# An antibody Fv against a nuclear transport factor 2 family protein

The target, a nuclear transport factor 2 family protein from the Bacteroidota/Chlorobiota group: MANPQWVLDLLKSVDDNDSDKFVSFLTDDCEFKFGNADAVKGNANVKAAVEGFFGSIKGLKHSNIETIISGDVVVTPGLVTYTRHNGTTLSVNFCNLFRMKGDKIQNYNIYIDISQLYA

The starting Fv, with heavy (H:) and light (L:) chains each numbered sequentially: VH: QVQLKESGPGILQPSQTLSLTCSFSGFSFSFEFFVLSWIRQPSGKGLEWLAHIAGNDKKEYNPSLKSRLKISKDTSNNQVFLKITSVDTADTATYYCVQAKGDYWGQGTSVTVSS VL: DIVLTQSPGSLAVSLGQRATISCRASESVNEDIELEIHWYQQKPGQPPKLLIYRNSLRKSGIPDRFSGSGSRTDFTLTINPVEADDVATYYCQQDFFFLWTFGAGTKLEIK

Computed backbone of the complex, before any changes:
């Protein structure tokens, strides 16, 4: 099954560290939950959070993306490869679960283990 | 909305320790990967990076200044601190705190080390 | 230690002309990892403002007349066409190994 273009564009915006493009996919009052961290509410706060994360790494790249859609729920498992500032890499599986409101993401849930990223 | 504000002594004497504070809002160090940096700029000159601190307390220093720098944070009060020991006139500059990869800058605080 | 050498130190261009600013790195990273250059604009009395990141990606809200290019050790900021609002000093910066270094800056003036 082909991935919807907006899913690919969303993930590319993250790969490009384009925080403004990234939050353009979200509702104004979105809730963003990264792993077990406390949820971040509001797209301005989400923008600041992802910019902080981009600053902690040299880069990242999403691959092996699948998309499963059931009503207003979108699930995107895949692989993400992080490049640390020292040039080493970490590849981990991730799964996003989006709850949509119209054509924008209302709830952005990321299931991922980055415990080894900063070790 | 991310906001950063630096504060410092304005003027100090050679050999003293420069203490700077960055007060911030619009983000949280509870995200362990969140990064805040100090950069300085002498009047009419270029930019010099001093240090970073992350939410997980990981720190990096400019190697040429490392023996004189100490960065720390107070997460509960949303503050980051920089100390520079044994200052001299070469430390006269505007000091900036910076968040992320340079996406947000404070307005800077002027520091003069008087001769 | 990666040293960034900017050239020219200053330039004056007429409105509507192209301005080209060079940033040369003293070394590249390696064959697998590209050095990433970020470009800042600084107007008098203001903090720097990020224009271009990771060599060629334009920050949101930055006009497309600003562009970045280059690879390995040679990087370029191009402003085309130059407008009056572009009078500023431009800095290149790299952040490999979490250690930031800046070029010395290039002053752009309108003649």
């Amino acid at each position: 099954m082909a991935n919807p273009q907006w899913v690919l564009d969303l993930l590319k915006s993250v790969d490009d560290n384009d925080s403004d493009k990234f939050v353009s996919f979200l509702t104004d009052d979105c809730e963003f939950k990264f792993g077990n961290a406390d949820a971040v509410k509001g797209n301005a706060n989400v923008k600041a959070a992802v910019e902080g994360f981009f600053g902690s790494i040299k880069g990242l790249k999403h691959s092996n993306i699948e998309t499963i859609i059931s009503g207003d729920v979108v699930v995107t498992p895949g692989l993400v490869t992080y490049t640390r500032h020292n040039g080493t890499t970490l590849s981990v599986n991730f799964c996003n679960l989006f709850r949509m409101k119209g054509d924008k993401i209302q709830n952005y849930n990321i299931y991922i283990d980055i415990s080894q990223l900063y070790a | 909305q991310v906001q950063l504000k630096e504060s410092g002594p304005g003027i100090l004497q050679p050999s003293q320790t420069l203490s700077l504070t960055c007060s911030f809002s619009g983000f949280s160090f509870s995200f362990e990967f969140f990064v805040l940096s100090w950069i300085r700029q002498p009047s009419g000159k270029g930019l010099e990076w001093l240090a970073h601190i992350a939410g997980n307390d990981k720190k990096e220093y400019n190697p040429s200044l490392k023996s004189r720098l100490k960065i720390s944070k107070d997460t509960s009060n949303n503050q980051v601190f920089l100390k520079i020991t044994s200052v001299d006139t070469a430390d006269t500059a505007t000091y900036y705190c910076v968040q992320a990869k340079g996406d947000y800058w404070g307005q800077g605080t002027s520091v003069t080390v008087s001769s | 230690d990666i040293v960034l050498t900017q050239s020219p130190g200053s330039l004056a261009v007429s409105l509507g002309q192209r301005a080209t600013i060079s940033c040369r790195a003293s070394e590249s990273v390696n064959e697998d990892i590209e050095l990433e250059i970020h470009w800042y604009q600084q107007k008098p009395g203001q903090p720097p403002k990020l224009l271009i990141y990771r060599n060629s990606l334009r920050k949101s809200g930055i006009p497309d007349r600003f562009s970045g290019s280059g690879s390995r050790t040679d990087f370029t900021l191009t402003i085309n066409p130059v407008e009056a609002d572009d009078v500023a000093t431009y800095y290149c910066q790299q952040d490999f190994f979490f250690l930031w270094t800046f070029g010395a800056g290039t002053k752009l003036e309108i003649k």

Every structure and every effect of a sequence change was computed, not measured.

## Around target Ala48, Asp16 and Glu51

We began with H:Phe34→Leu and L:Asp95→Tyr. The phenylalanine had rested on target Ala48, and the aspartate had grazed His85 (unprefixed residues are the target's). Predicted binding diminished. No reliable pose emerged, so neither swap could be singled out.

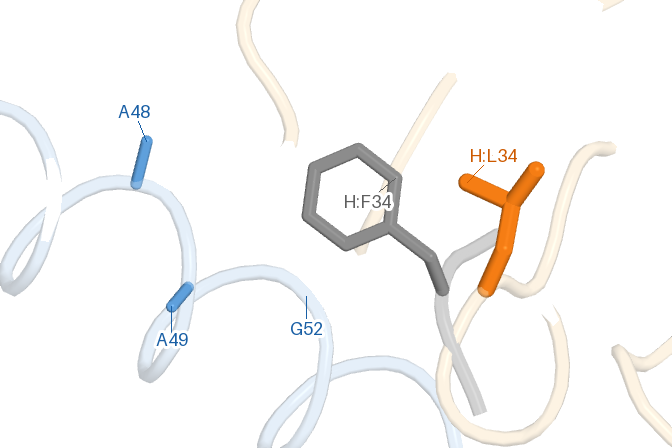
H:Phe34→Leu near Ala48, Ala49 and Gly52, with the old side chain gray, the new one orange and target residues blue. These views use one predicted model apiece and draw its polar contacts as dashes; only those that persist from model to model count as bonds in the text.

Next came H:Gly26→Lys, H:Asp103→Pro, L:Arg54→Lys and L:Leu57→Gln. The glycine had brushed Asn45 and Ala48, the aspartate lay against Glu51, the arginine hydrogen-bonded to Asp15's backbone, and the leucine touched Asp16. With these in place, the model had the binder underperforming the template, our best design so far. Its placement was too uncertain to show why.

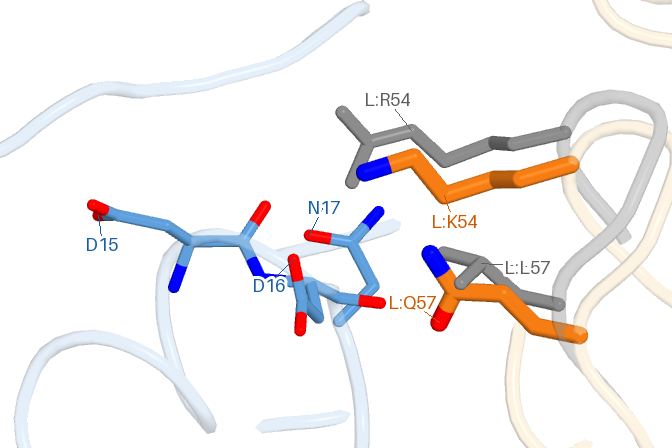
L:Arg54→Lys and L:Leu57→Gln beside Asp15, Asp16 and Asn17.

Consider H:Tyr104→Phe alone. The tyrosine had leaned on Glu51 and hydrogen-bonded to it. Relative to the template, computed affinity was lowered. There was no dependable pose, but phenylalanine lacks only the hydroxyl, so that hydrogen bond probably mattered.

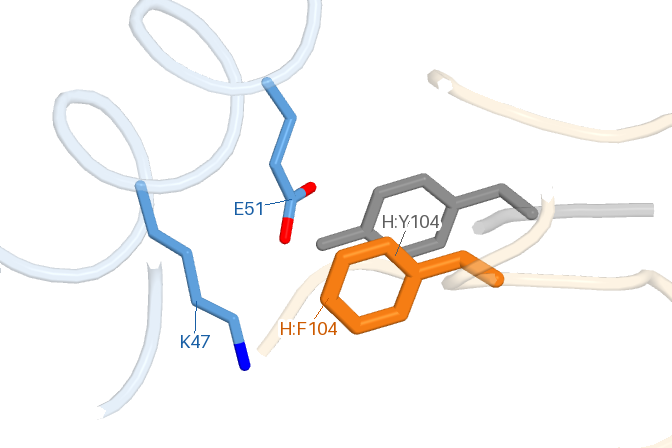
H:Tyr104→Phe with Lys47 and Glu51.

## The light chain loops and target His85 to Gly87

L:Ile33→Thr and L:Arg54→Val replaced a contact with Gly87 and the hydrogen-bond donor to Asp15. For this variant, predicted affinity declined. The model could not place it convincingly. Valine's side chain cannot donate that bond, though the smaller, polar threonine may also have contributed.

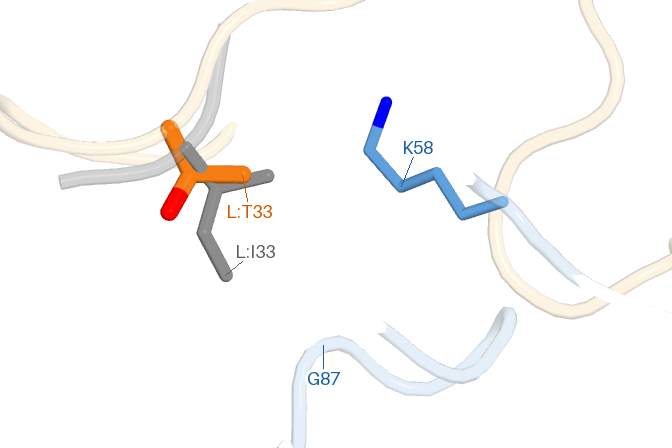
L:Ile33→Thr near Lys58 and Gly87, overlaid on the template's pose.

L:Phe97→Leu changed a residue that sat against Asn86 and made a backbone-to-backbone hydrogen bond with His85. After this swap, the binder was predicted to bind far tighter, and it became the template. Leucine kept both interactions, while neighboring L:Phe96 left Asn86. The contacts hardly explained the gain; perhaps a smaller hydrophobic side chain fitted this loop more easily.

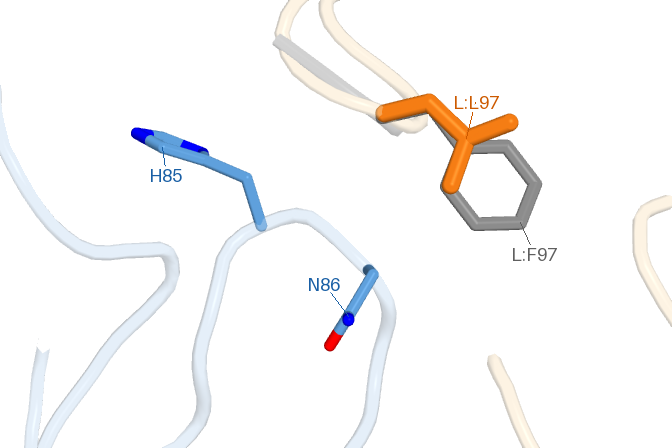
L:Phe97→Leu beside His85 and Asn86.

Then came H:Phe27→Val, H:Tyr104→Phe, L:Arg54→Thr and L:Leu97→Thr. The old residues had, respectively, skimmed Ala48 and hydrogen-bonded to Glu51, Asp15 and His85. The computed verdict was strongly affinity-reducing. No trustworthy pose remained. Losing the tyrosine hydroxyl had already been costly alone, but the other swaps could have added to the drop.

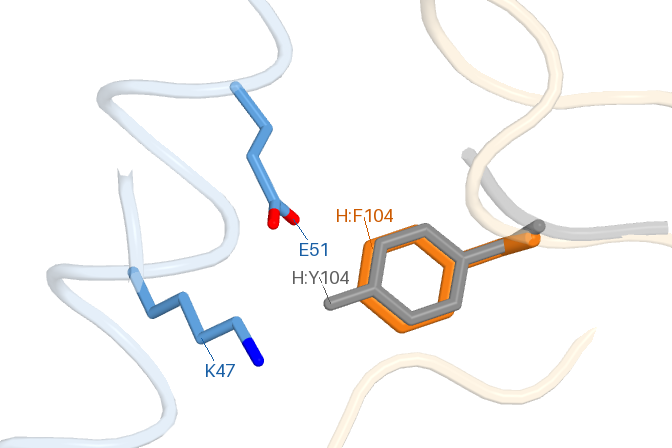
H:Tyr104→Phe near Lys47 and Glu51, overlaid on the template's pose.

H:Val35→Ile and L:Phe98→Gln altered the residues lying on Ser56 and His85. Modelled binding was roughly preserved, and the template stayed. Both contacts survived, and glutamine added a hydrogen bond to His85. However, H:Lys101 lost its bonds to the Phe54 and Ile57 backbone, so gains and losses may have cancelled.

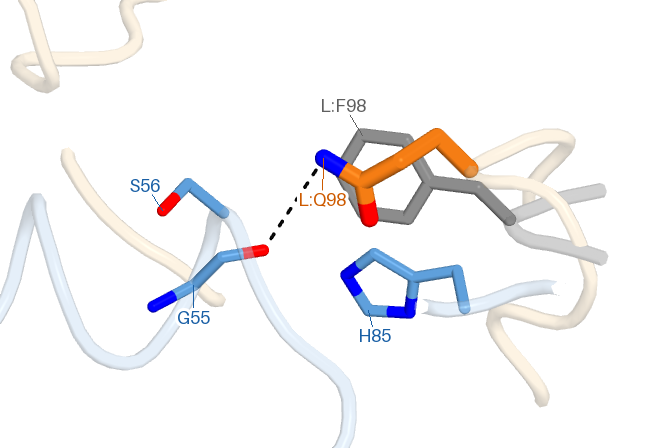
L:Phe98→Gln with His85, Gly55 and Ser56.

## The heavy chain loops and the target's Ala48 to Ser56 helix

The next variant combined H:Phe27→Leu, H:Phe31→Trp, H:Phe34→Tyr and L:Leu57→Phe. In that order, the old residues had brushed Ala48, covered Ala37 and Ala49, rested on Ala49 and Gly52, and grazed Asp16. With these in place, the binder was expected to outbind the template by a wide margin, and replaced it.

L:Phe57 now lay firmly against Asp16, and H:Asn56 gained a hydrogen bond to Tyr118's backbone. Yet H:Leu27 and H:Trp31 held no stable contact, and H:Tyr34 only skimmed Gly52. The larger L:Phe57 may have helped, but no swap was isolated.

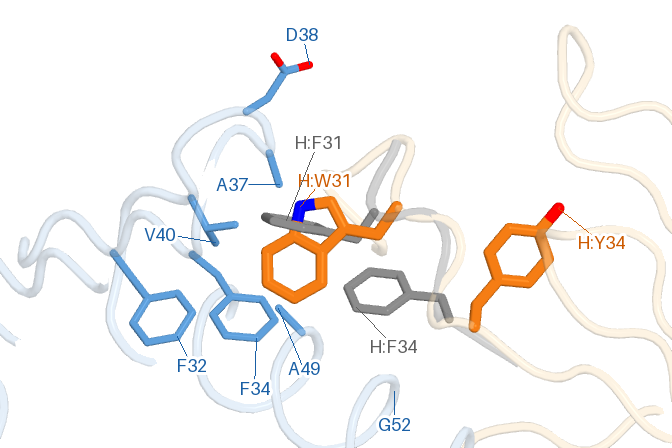
H:Phe31→Trp and H:Phe34→Tyr among target Phe32, Phe34, Ala37, Val40, Ala49 and Gly52.

Now consider H:Trp31→Ile with H:Lys101→Trp. The tryptophan had no consistent partner, whereas the lysine lay along Phe54 and Gly55 and hydrogen-bonded to the Phe54 and Ile57 backbone. Predicted affinity was sharply lowered, with no credible pose. Lysine's positive charge suits the exposed carbonyls at a helix end, so its loss was the likelier cause.

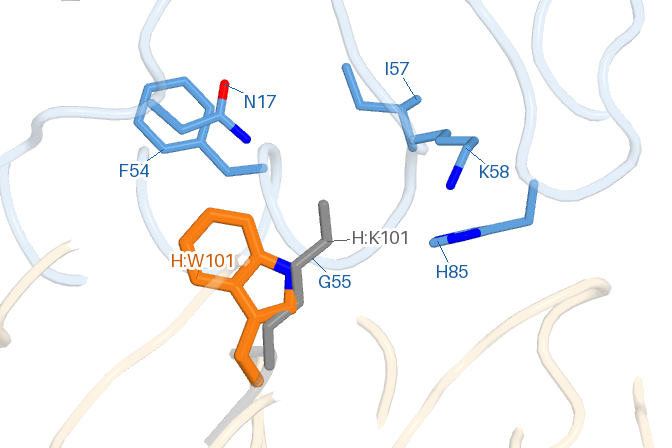
H:Lys101→Trp near Phe54, Gly55, Ile57 and Lys58.

H:Tyr34→Val and L:Ser60→Gln changed a light touch on Gly52 and a hydrogen bond to Asp20. For this pair, computed affinity declined. Valine made no lasting contact, and glutamine touched Asp20 without bonding to it. Either the missing ring or the missing short hydroxyl could have been responsible.

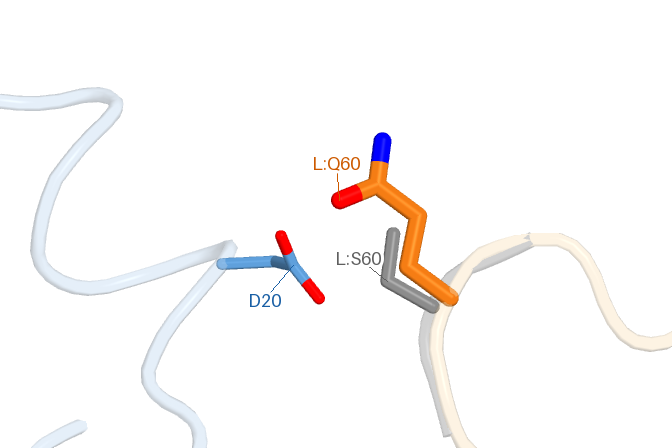
L:Ser60→Gln beside Asp20.

H:Ser28→Ala and H:Phe29→Arg replaced a serine grazing Val40 and Asn45 and a ring resting on Ala49. After these swaps, the binder likely bound tighter, by prediction, and became the template. Alanine just reached Val40, and arginine found no regular partner. Instead, H:Leu27 settled on Ala48, H:Ser30 hydrogen-bonded to Asp38, and H:Trp31 bonded to Ala49's backbone, although H:Asn56 lost its bond to Tyr118. The loop seemed to have reseated itself.

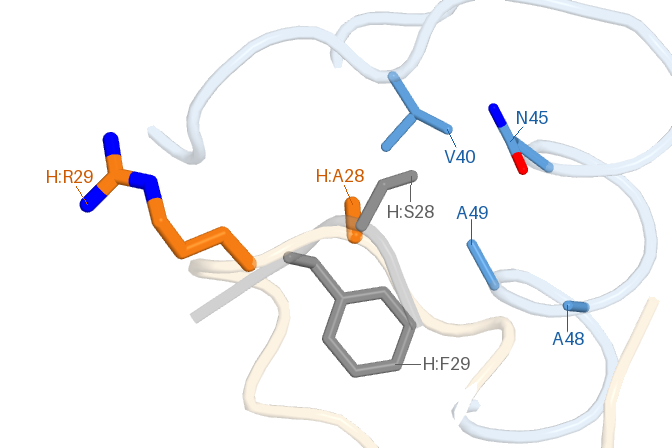
H:Ser28→Ala and H:Phe29→Arg near Val40, Asn45, Ala48 and Ala49.

## The target's aromatic patch, His85 and Glu51

We turned to H:Phe33→Tyr with L:Phe98→Leu. The heavy chain ring had nestled among target Phe34, Phe53, Ile114 and Tyr118, with a backbone hydrogen bond to Phe53; the light chain ring lay on His85. The model marked the pair as affinity-reducing. Both replacements kept those contacts, and the light chain gained others at Lys58 and Gly87. H:Trp31 slipped off Val40, but the cause of the decline was unclear.

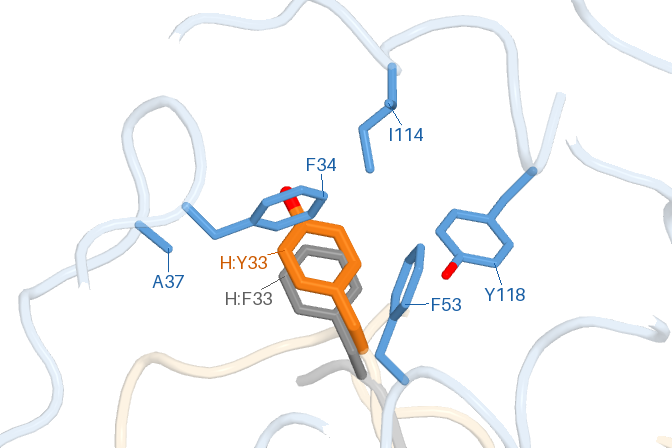
H:Phe33→Tyr among target Phe34, Ala37, Phe53, Ile114 and Tyr118.

Another variant paired L:Asp32→Asn, at a position without stable target contact, with L:Phe98→Leu, again at His85. Predicted binding diminished greatly. Asparagine stayed unengaged, leucine still touched His85, and H:Val35 left Gly55. The leucine shared by both weaker variants was a suspect, perhaps because it cannot stack on histidine or hydrogen-bond to it as glutamine did, but it was never tried alone.

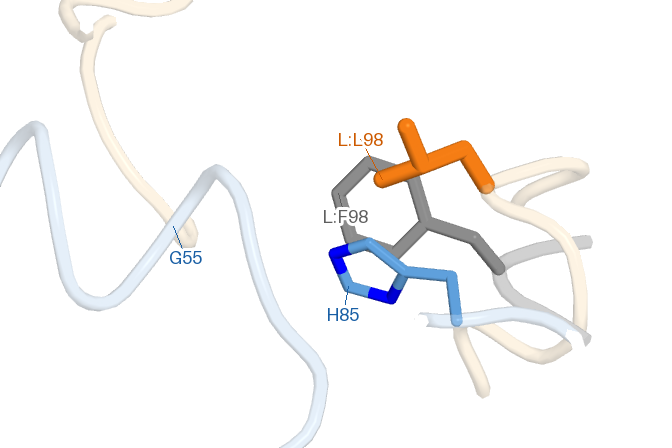
L:Phe98→Leu with His85 and Gly55.

Then came H:Glu32→Pro, H:Phe33→Tyr and H:Asp103→Thr. The glutamate had no settled partner, the phenylalanine occupied the aromatic patch, and the aspartate sat close to the like-charged Glu51. With these in place, the binder appeared in the model to outbind the template, and took its place.

Proline stayed off the target, tyrosine kept the ring's contacts, and threonine brushed Glu51. L:Ser60 regained its hydrogen bond to Asp20, while L:Lys59 lost a salt bridge to Glu51. Charge relief or a stiffer loop could have helped, although removing the same charge with proline had been part of a weaker variant.

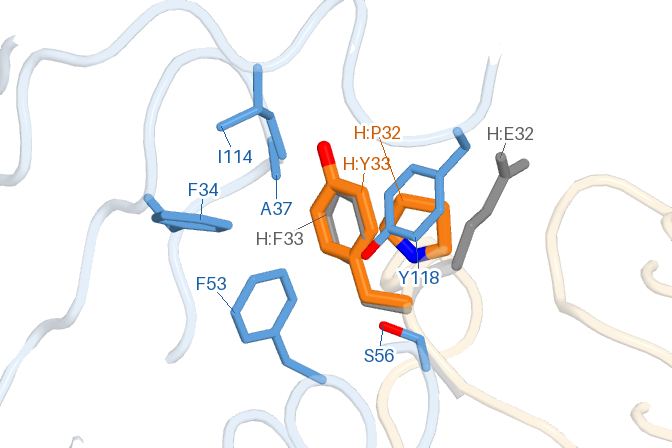
H:Phe33→Tyr and H:Glu32→Pro near target Phe34, Phe53, Ser56, Ile114 and Tyr118.

## The interface as a whole

That design was the best overall, with a confidently modelled interface and far stronger predicted binding than the start: VH: QVQLKESGPGILQPSQTLSLTCSFSGLARSWPYYVLSWIRQPSGKGLEWLAHIAGNDKKEYNPSLKSRLKISKDTSNNQVFLKITSVDTADTATYYCVQAKGTYWGQGTSVTVSS VL: DIVLTQSPGSLAVSLGQRATISCRASESVNEDIELEIHWYQQKPGQPPKLLIYRNSFRKSGIPDRFSGSGSRTDFTLTINPVEADDVATYYCQQDFLFLWTFGAGTKLEIK

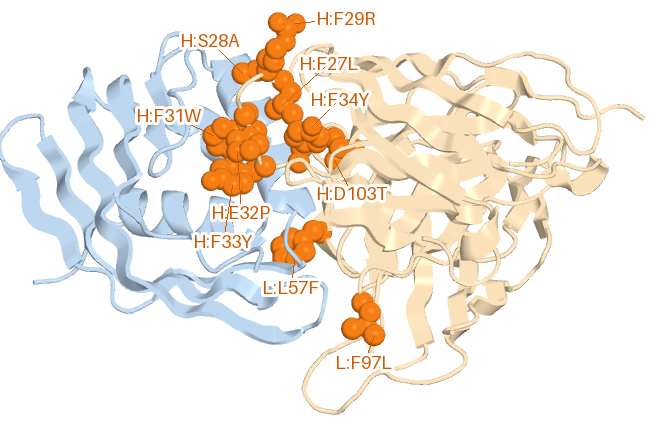
The final complex, with the target pale blue, the binder pale orange and side chains changed from the start as orange spheres.

So what did this target want? The predictions favored aromatic rings on its hydrophobic face: H:Trp31 ended up against target Phe32, Phe34, Ala37, Val40 and Ala49, with tyrosine or phenylalanine at H:33 beside Phe53 and Tyr118. Around them, they favored hydrogen-bond donors: H:Tyr104 for Glu51, H:Lys101 for the helix end, L:Arg54 for Asp15 and L:Ser60 for Asp20, while L:Glu36 paired with Lys58.

The clearest single preferences were leucine over phenylalanine at L:97 and tyrosine over phenylalanine at H:104. More tentatively, since these came from combined swaps, the predictions favored rings at H:34 and L:57 and neutral threonine at H:103, and argued against leucine at L:98, tryptophan at H:101 and replacing L:Arg54.